The target is the putative toxin RelE3 from Crenothrix polyspora.

Target sequence: MPQIIYSDQSNRDLARLSEFMAKIEPTLRSRVVITIVNAIERLKIFPEIAKPSQDKKYQHMRELFIPFGAAGYAALYEYQEKTDTILIASIRHVREAGYKLNQ

Starting nanobody, numbered sequentially along its chain: QVQLQESGGGLVQPGGSLRLSCAASGRISGNYSFSWFRQAPGKEREFVAVALRVGGLTFYADSVQGRFTVSRDDAKNTVYLQMNSLKPEDTAVYYCAIERDLGGSTFEDYWGQGTQVTVSA

Predicted structure:
């Protein structure tokens, strides 16, 4: 099975996204993290299930949609066949303007 | 039904350490996470740490990152919180919880009764 690696940016994204939800209810901080991580783990079985990113800057990457309530999150990732590795590059809420890569 | 019992709280001096334990009894199956929350007098309950079953991943509140370590022993259905470099602002009742993701943004939660941690000179 592929190894999943979370980039420094994706870890910061998880913290940012979960912290926003914690302001609504404290348990939502852990629930957001649990939901996102569980969805990403399914990529170990189907590493190429998500469609290629529609953003021209990231056409070599795929975008996994992660439902949560009435909206959800998206994870930008790349499957590297040579090393059998899934790199999670960034995570965003679907209502955000884009990914916070290189920040 | 699932019951959670925290232990290991107490009084410590600033800079000291404590290790909290939380044992789960009853029937638990599937993919579940252990979480720690805390509530100081006059404040809302806040997230401290979560230990996911999947991947062994852990996440922390910014205020405790680098000082606290959460770990779990699935054979004993027990979660631990190692608290180092304790500060007076860590004074709170600490609660453990089990959070089980049922899919569709639906969760099943169980909560302990809490254990008091007091950090004072």

Every structure and every change in binding described here is a computed prediction, not a measurement.

## Lysine at 107

F107K, in the nanobody's CDR3, seems to diminish predicted affinity sharply. In the starting design, Phe107 rests against Arg31 and Ile34 on a target helix. The mutant has no reliable docked structure, so its contacts are unknown. Lysine probably fits poorly because it removes a flat, nonpolar surface and brings a positive charge toward the target's arginine.

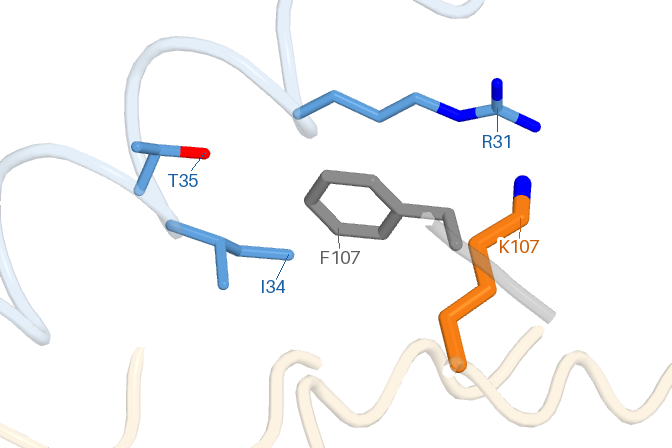
F107K beside target Arg31, Ile34 and Thr35, with the old side chain in gray, the new one in orange and target residues in blue. Only one of the repeated predictions is pictured each time, with dashes for its possible hydrogen bonds; the discussion ignores those that don't recur across predictions.

## Glutamine at 99

The E99Q mutant keeps about the predicted strength of the starting design. Glu99 in CDR3 hydrogen-bonds to the target's Ser30, lies against Ile34 and forms a salt bridge with Arg31. Glutamine has nearly the same shape without the charge, and loses only the salt bridge. That charge pair appears dispensable, perhaps because the binder's Asp109 also pairs with Arg31. With no gain, Glu99 stays.

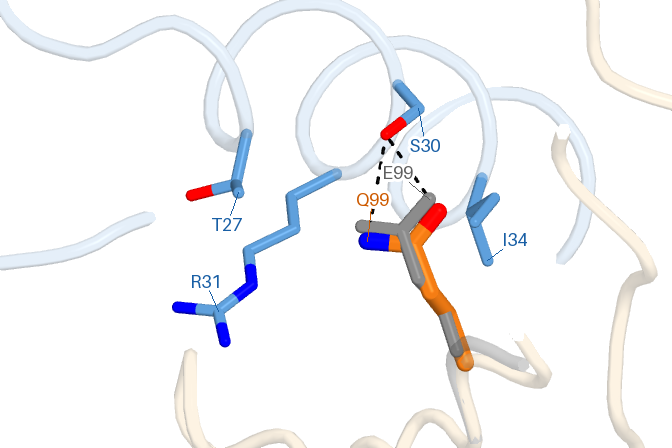
E99Q with target Thr27, Ser30, Arg31 and Ile34.

## Leucine at 59, tyrosine at 107

The mutant combining F59L and F107Y is predicted to be a much weaker binder than the starting design. Phe59 in CDR2 normally covers a hydrophobic patch formed by the target's Leu14, Val33 and Val37. Leucine offers that patch less surface, while tyrosine adds a hydroxyl to the ring beside Arg31 and Ile34. The complex cannot be modelled with confidence, and this mutant alone cannot tell us which substitution is responsible.

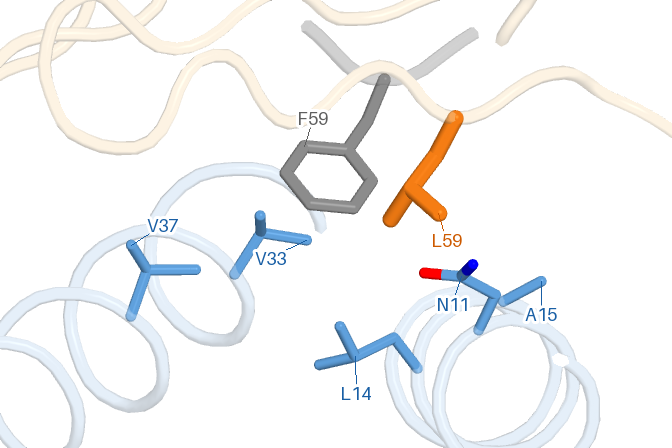
F59L with target Asn11, Leu14, Ala15, Val33 and Val37.

## Tyrosine at 31

The N31Y form of the binder is expected to grip the target less tightly. Asn31 in CDR1 makes a hydrogen bond to the target's Asn38, whereas tyrosine finds no lasting contact. The loss could reflect the missing bond, the difficulty of accommodating a large ring here, or both.

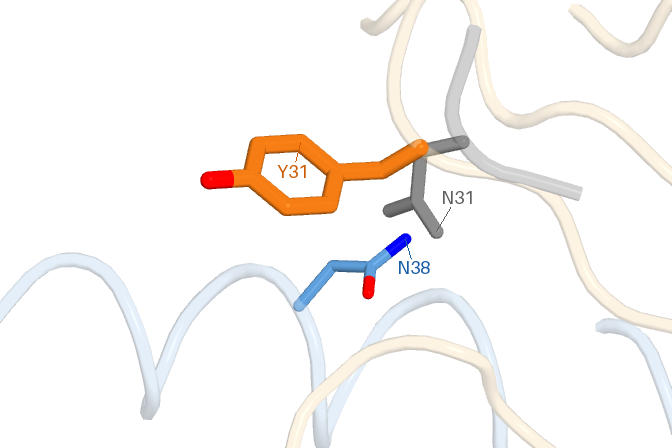
N31Y near target Asn38.

## Aspartate at 33, tryptophan at 99

The binder with S33D and E99W underperforms the starting design by a wide predicted margin. Ser33 in CDR1 and Glu99 both touch the target's Ile34. Aspartate would place a charge against that hydrophobic side chain, and tryptophan would crowd the space where glutamate reaches Ser30 and Arg31. Either could be damaging, but no dependable binding arrangement emerges to distinguish them.

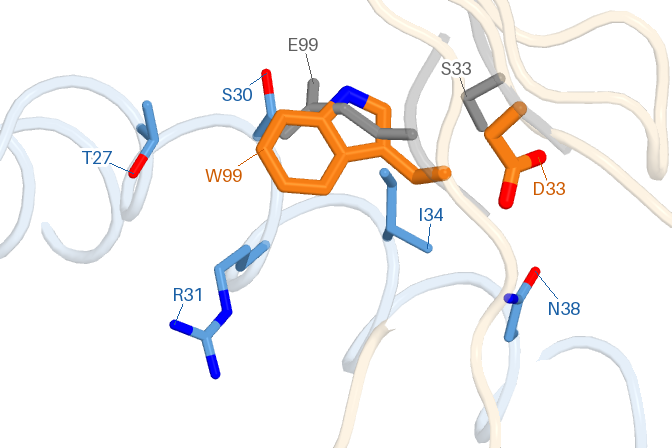
S33D and E99W with target Thr27, Ser30, Arg31, Ile34 and Asn38.

## Arginine at 59

F59R seems to cut predicted affinity severely. It replaces the ring that covers the target's Leu14, Val33 and Val37 with a flexible, charged side chain, and the binder no longer docks convincingly. Burying arginine on a patch with no acidic partner is probably costly. Since this is the only substitution, position 59 is evidently sensitive in its own right.

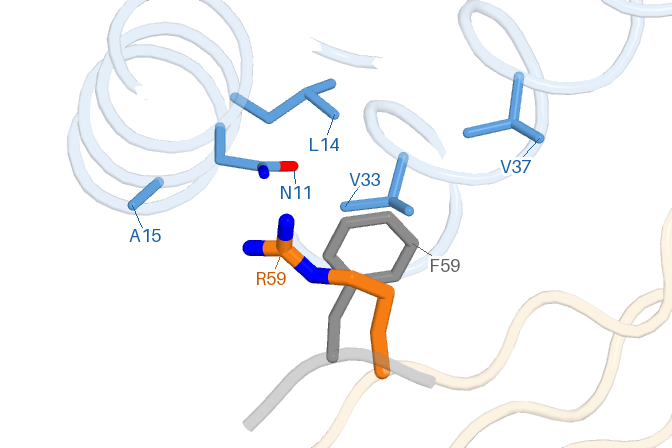
F59R with target Asn11, Leu14, Ala15, Val33 and Val37.

## Tyrosine at 107

With F107Y alone, the modelled interaction loses a great deal of strength against the starting design, and the binder's placement becomes uncertain. Tyrosine retains the ring that meets the target's Arg31 and Ile34, so the added hydroxyl may lack room or a hydrogen-bond partner. Together with the lysine result, this suggests a snug, nonpolar site. It could also account for the earlier F59L and F107Y result, leaving the effect of leucine unresolved.

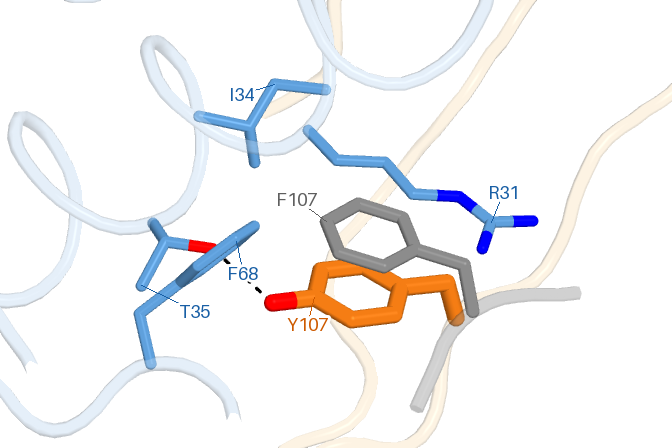
F107Y with target Arg31, Ile34, Thr35 and Phe68.

## Glycine at 105

Built from the starting design, the S105G mutant is predicted to be the stronger binder. Ser105 in CDR3 touches Phe68 and hydrogen-bonds to the backbone of Gly69, both in a target loop. Glycine only grazes those residues, along with Thr35 and Pro67, but the binder's neighboring Gly104 now makes a backbone-to-backbone hydrogen bond with Gly69. Glycine's flexibility may let CDR3 settle better against the loop.

Elsewhere, the backbone of the binder's Tyr60 gains a hydrogen bond to the target's Arg29, while framework residue Phe37 loses touch with the target's Pro26. S105G is carried forward, making this the best design so far.

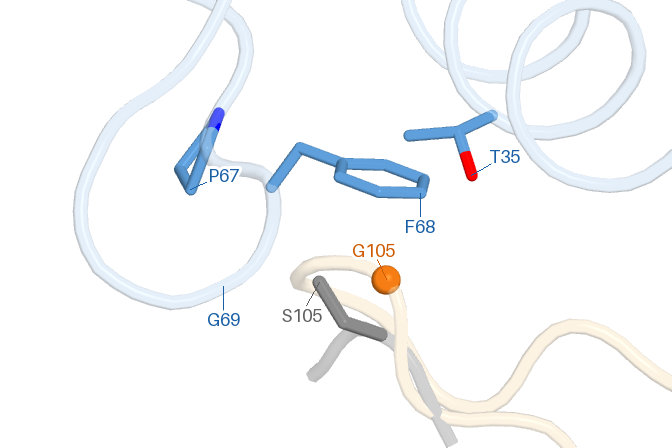
S105G with target Thr35, Pro67, Phe68 and Gly69.

## Threonine at 54

The V54T form is predicted to grip the target about as tightly as the best design so far. Val54 in CDR2 leans against the target's Glu41. Threonine, similar in shape, keeps that contact, reaches Val37 and hydrogen-bonds to Asn38. The extra contacts bring no net benefit, possibly because the hydroxyl must give up bonds to water to make its new one. Val54 stays.

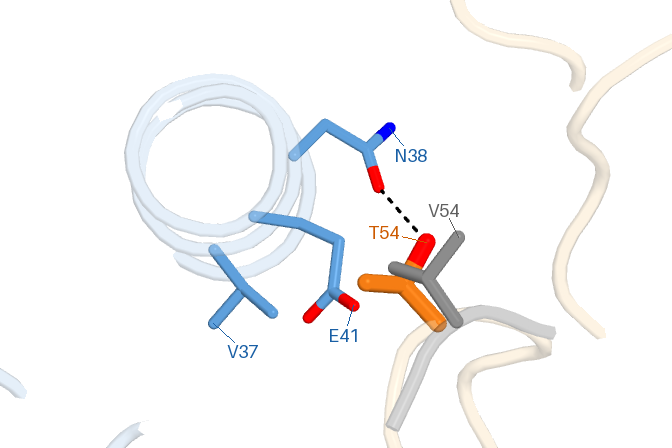
V54T with target Val37, Asn38 and Glu41.

## Leucine at 101

The binder with D101L falls far behind the best design so far in predicted binding. Asp101 in CDR3 touches the target's Ile34 and hydrogen-bonds to Asn38. Leucine still meets Asn38, but cannot form that bond and loses the Ile34 contact. The backbone bond between the binder's Gly104 and the target's Gly69 also disappears, and a new contact from the binder's Leu52 to Val33 does not compensate. Aspartate may both satisfy Asn38 and help position CDR3.

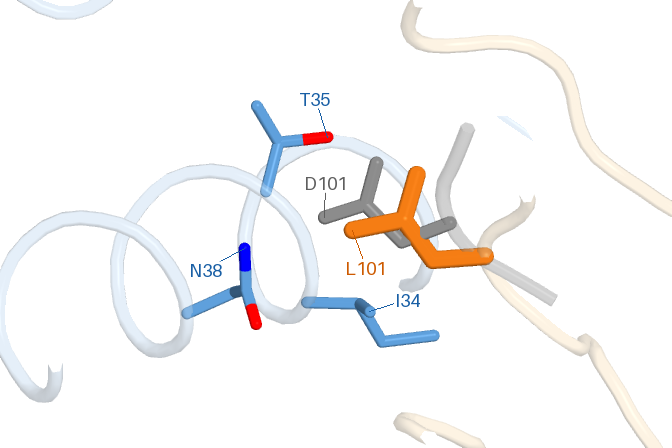
D101L with target Ile34, Thr35 and Asn38.

## Phenylalanine at 33

S33F seems to lower predicted affinity greatly. A hydrophobic ring might look like a natural partner for the target's Ile34, but the small Ser33 already reaches it, with several other binder side chains close by. No trustworthy complex is obtained for the mutant. The likely explanation is that phenylalanine has too little room.

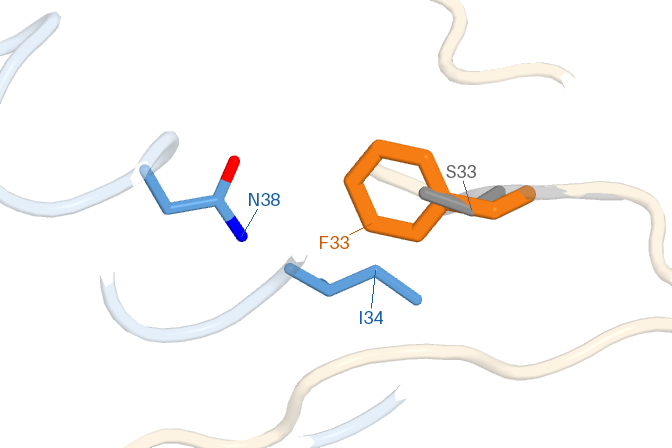
S33F with target Ile34 and Asn38.

## Serine at 55, methionine at 57

With G55S and L57M, both in CDR2, the modelled interaction gains strength over the best design so far. Gly55 only brushes the target's Glu41, while serine makes fuller contact as the binder's Val54 loses its own. Leu57 touches Val37 and Tyr6, the latter on a target strand, while methionine keeps only Tyr6.

These exchanges do not clearly explain the gain, and neither substitution can be credited separately. Both are carried forward alongside S105G in the new best design so far.

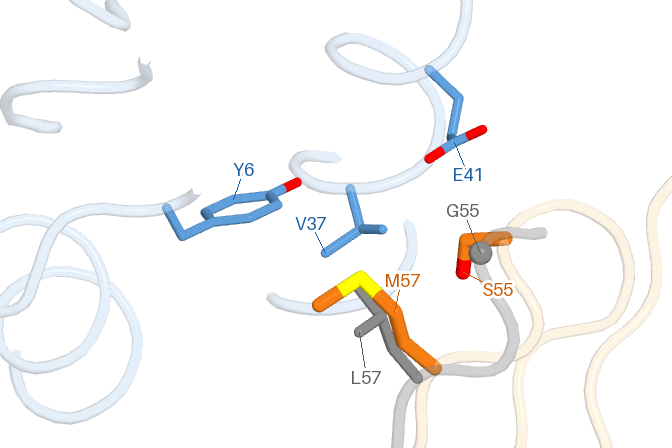
G55S and L57M with target Tyr6, Val37 and Glu41.

## Arginine at 99, isoleucine at 109

The mutant carrying E99R and D109I is expected to be a far weaker binder than the best design so far. In that design, Glu99 and Asp109 of CDR3 each form a salt bridge with the target's Arg31. The substitutions remove both acids and introduce a positive charge, and the mutant has no reliably predicted position on the target. Since E99Q is tolerated, the trouble could be repulsion, arginine's bulk or the loss of Asp109.

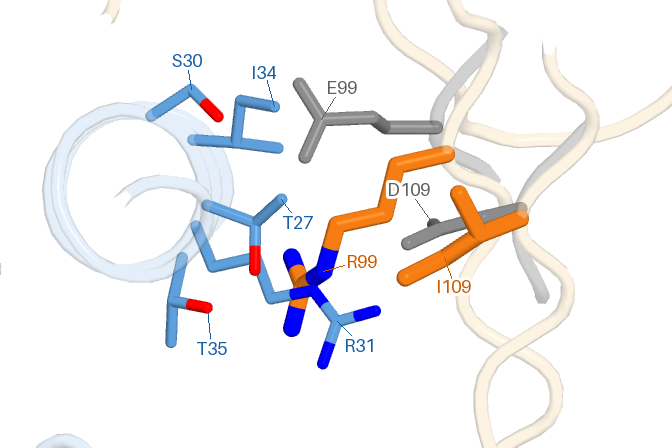
E99R and D109I, laid onto the earlier design's pose, with target Thr27, Ser30, Arg31, Ile34 and Thr35.

## Lysine at 55

In the prediction, the S55K form holds the target about as tightly as the best design so far. Ser55 touches the target's Glu41, so lysine might be expected to form a salt bridge, but it makes no persistent contact. Instead, the binder's Val54 returns to Glu41 and Met57 reaches Val37. These neighbors may offset the loss, suggesting that this part of CDR2 can adjust. Ser55 stays.

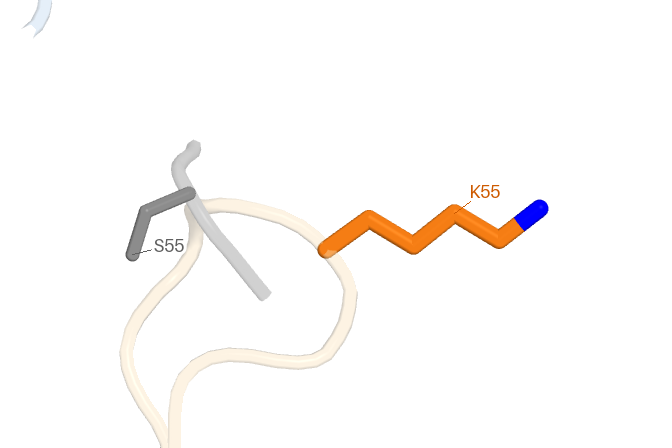
S55K, with the old binder laid onto the new pose and no target residue close enough to draw.

## Alanine at 52, threonine at 55

The binder with L52A and S55T is predicted to underperform the best design so far by a large margin. Leu52 in CDR2 lies across the target's Ile34 and Val37, and alanine is too short to maintain either contact. Thr55 keeps the contact with Glu41 and adds Val37.

Nearby, the binder's Met57 trades Tyr6 for Val33 and Val37, and Phe59 trades Val37 for Ala15. A gap left by leucine is a plausible cause of the decline, though threonine's share is unknown.

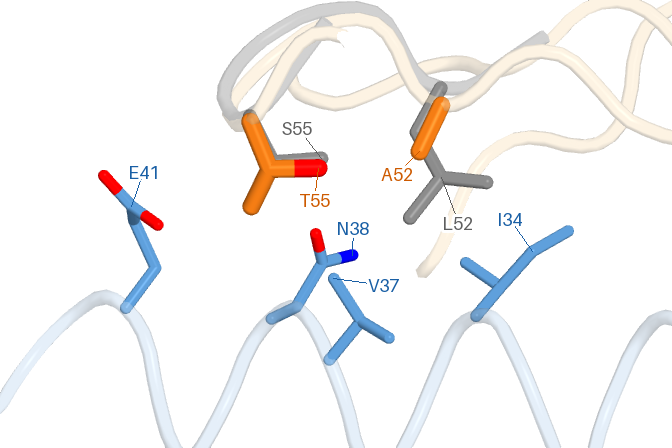
L52A and S55T with target Ile34, Val37, Asn38 and Glu41.

## Alanine at 50, phenylalanine at 52

V50A and L52F together seem to weaken predicted binding drastically. Val50 in CDR2 touches the target's Ile34, and alanine gives up that contact. Phe52 keeps Ile34 but meets Ser30 and Val33 in place of Val37.

The whole binder shifts. Its Asn31, Val54 and Met57 pick up contacts with Asn38, Glu41 and Leu14, respectively, but Ser55 leaves Glu41, and framework residues Phe37 and Phe47 leave Thr27 and Ser30. Shrinking one hydrophobic side chain while enlarging another apparently does not reproduce the original fit, though either substitution could be responsible.

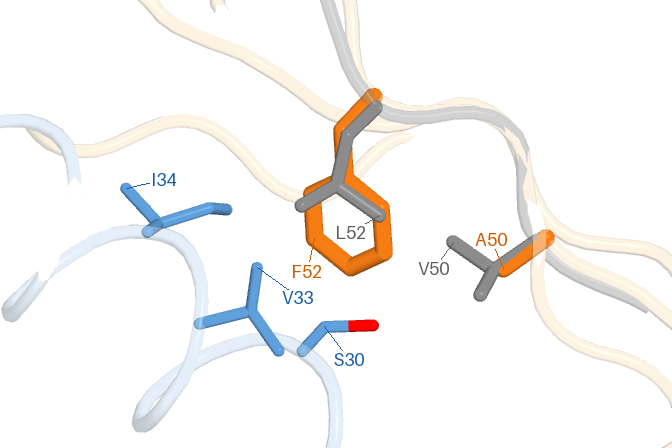
V50A and L52F with target Ser30, Val33 and Ile34, with the old binder laid onto the new pose.

## Threonine at 31

The N31T mutant retains roughly the predicted strength of the best design so far. Threonine makes only a glancing contact with the target's Asn38 in place of Asn31's hydrogen bond, and the binder's Val54 regains Glu41. That bond therefore looks expendable, which points toward bulk as the problem with N31Y, although the two mutants have different parent designs. Asn31 stays.

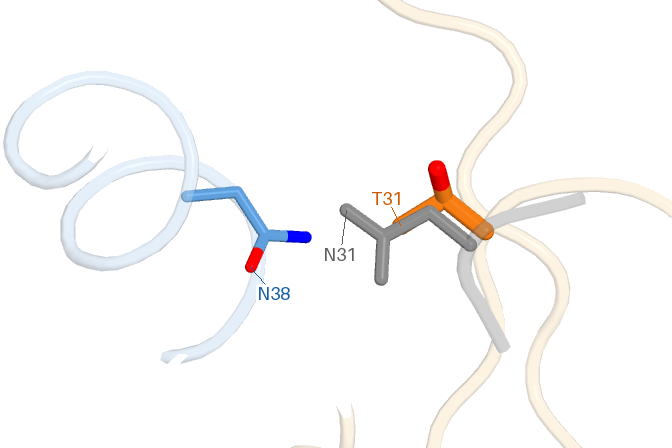
N31T near target Asn38.

## What this target wants

The best design overall carries G55S, L57M and S105G. Its interface is modelled with confidence, and it is predicted to bind far better than the starting nanobody.

Final sequence: QVQLQESGGGLVQPGGSLRLSCAASGRISGNYSFSWFRQAPGKEREFVAVALRVSGMTFYADSVQGRFTVSRDDAKNTVYLQMNSLKPEDTAVYYCAIERDLGGGTFEDYWGQGTQVTVSA

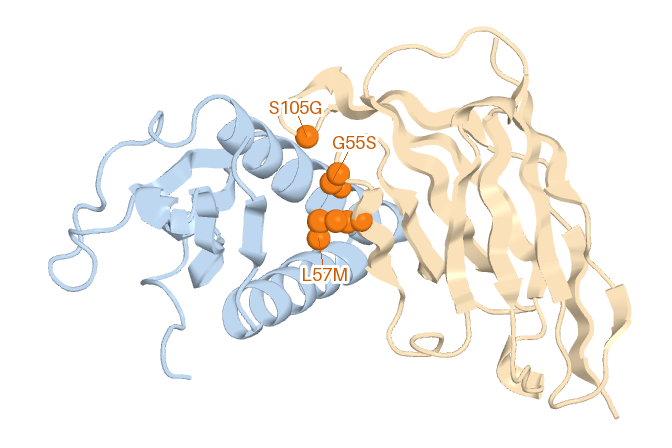
The final complex, with the target in pale blue, the binder in pale orange and the side chains that differ from the start as orange spheres.

The predictions favor a close hydrophobic fit around the target's Ile34 and the neighboring patch of Leu14, Val33 and Val37. On the binder, that means phenylalanine at 59 and 107 and a small residue at 33. Val50 and Leu52 also look worth keeping, though they were changed only in double mutants. Framework residues Phe37, Phe47 and Trp111 extend the interface over the target's Thr27, Arg29 and Ser30, but their importance is untested.

Among polar contacts, the predictions favor Asp101 facing the target's Asn38, and glycine at 105, with Gly104 bonding to the backbone of the target's Gly69. They also favor keeping an acid near the target's Arg31, although binder position 99 can be glutamine while Asp109 remains. Ser55 and Met57 help as a pair. There is some latitude for threonine at 31 or 54 and lysine at 55. The binder's Asp62 remains close to the like-charged Glu19 of the target, a possible repulsion that no mutant addresses.

The predictions argue against large rings at binder positions 31 and 33, positive charge at 59 or 107, leucine at 101 and even an added hydroxyl on Phe107. For this target, they reward side chains that fit the available space more than they reward additional contacts.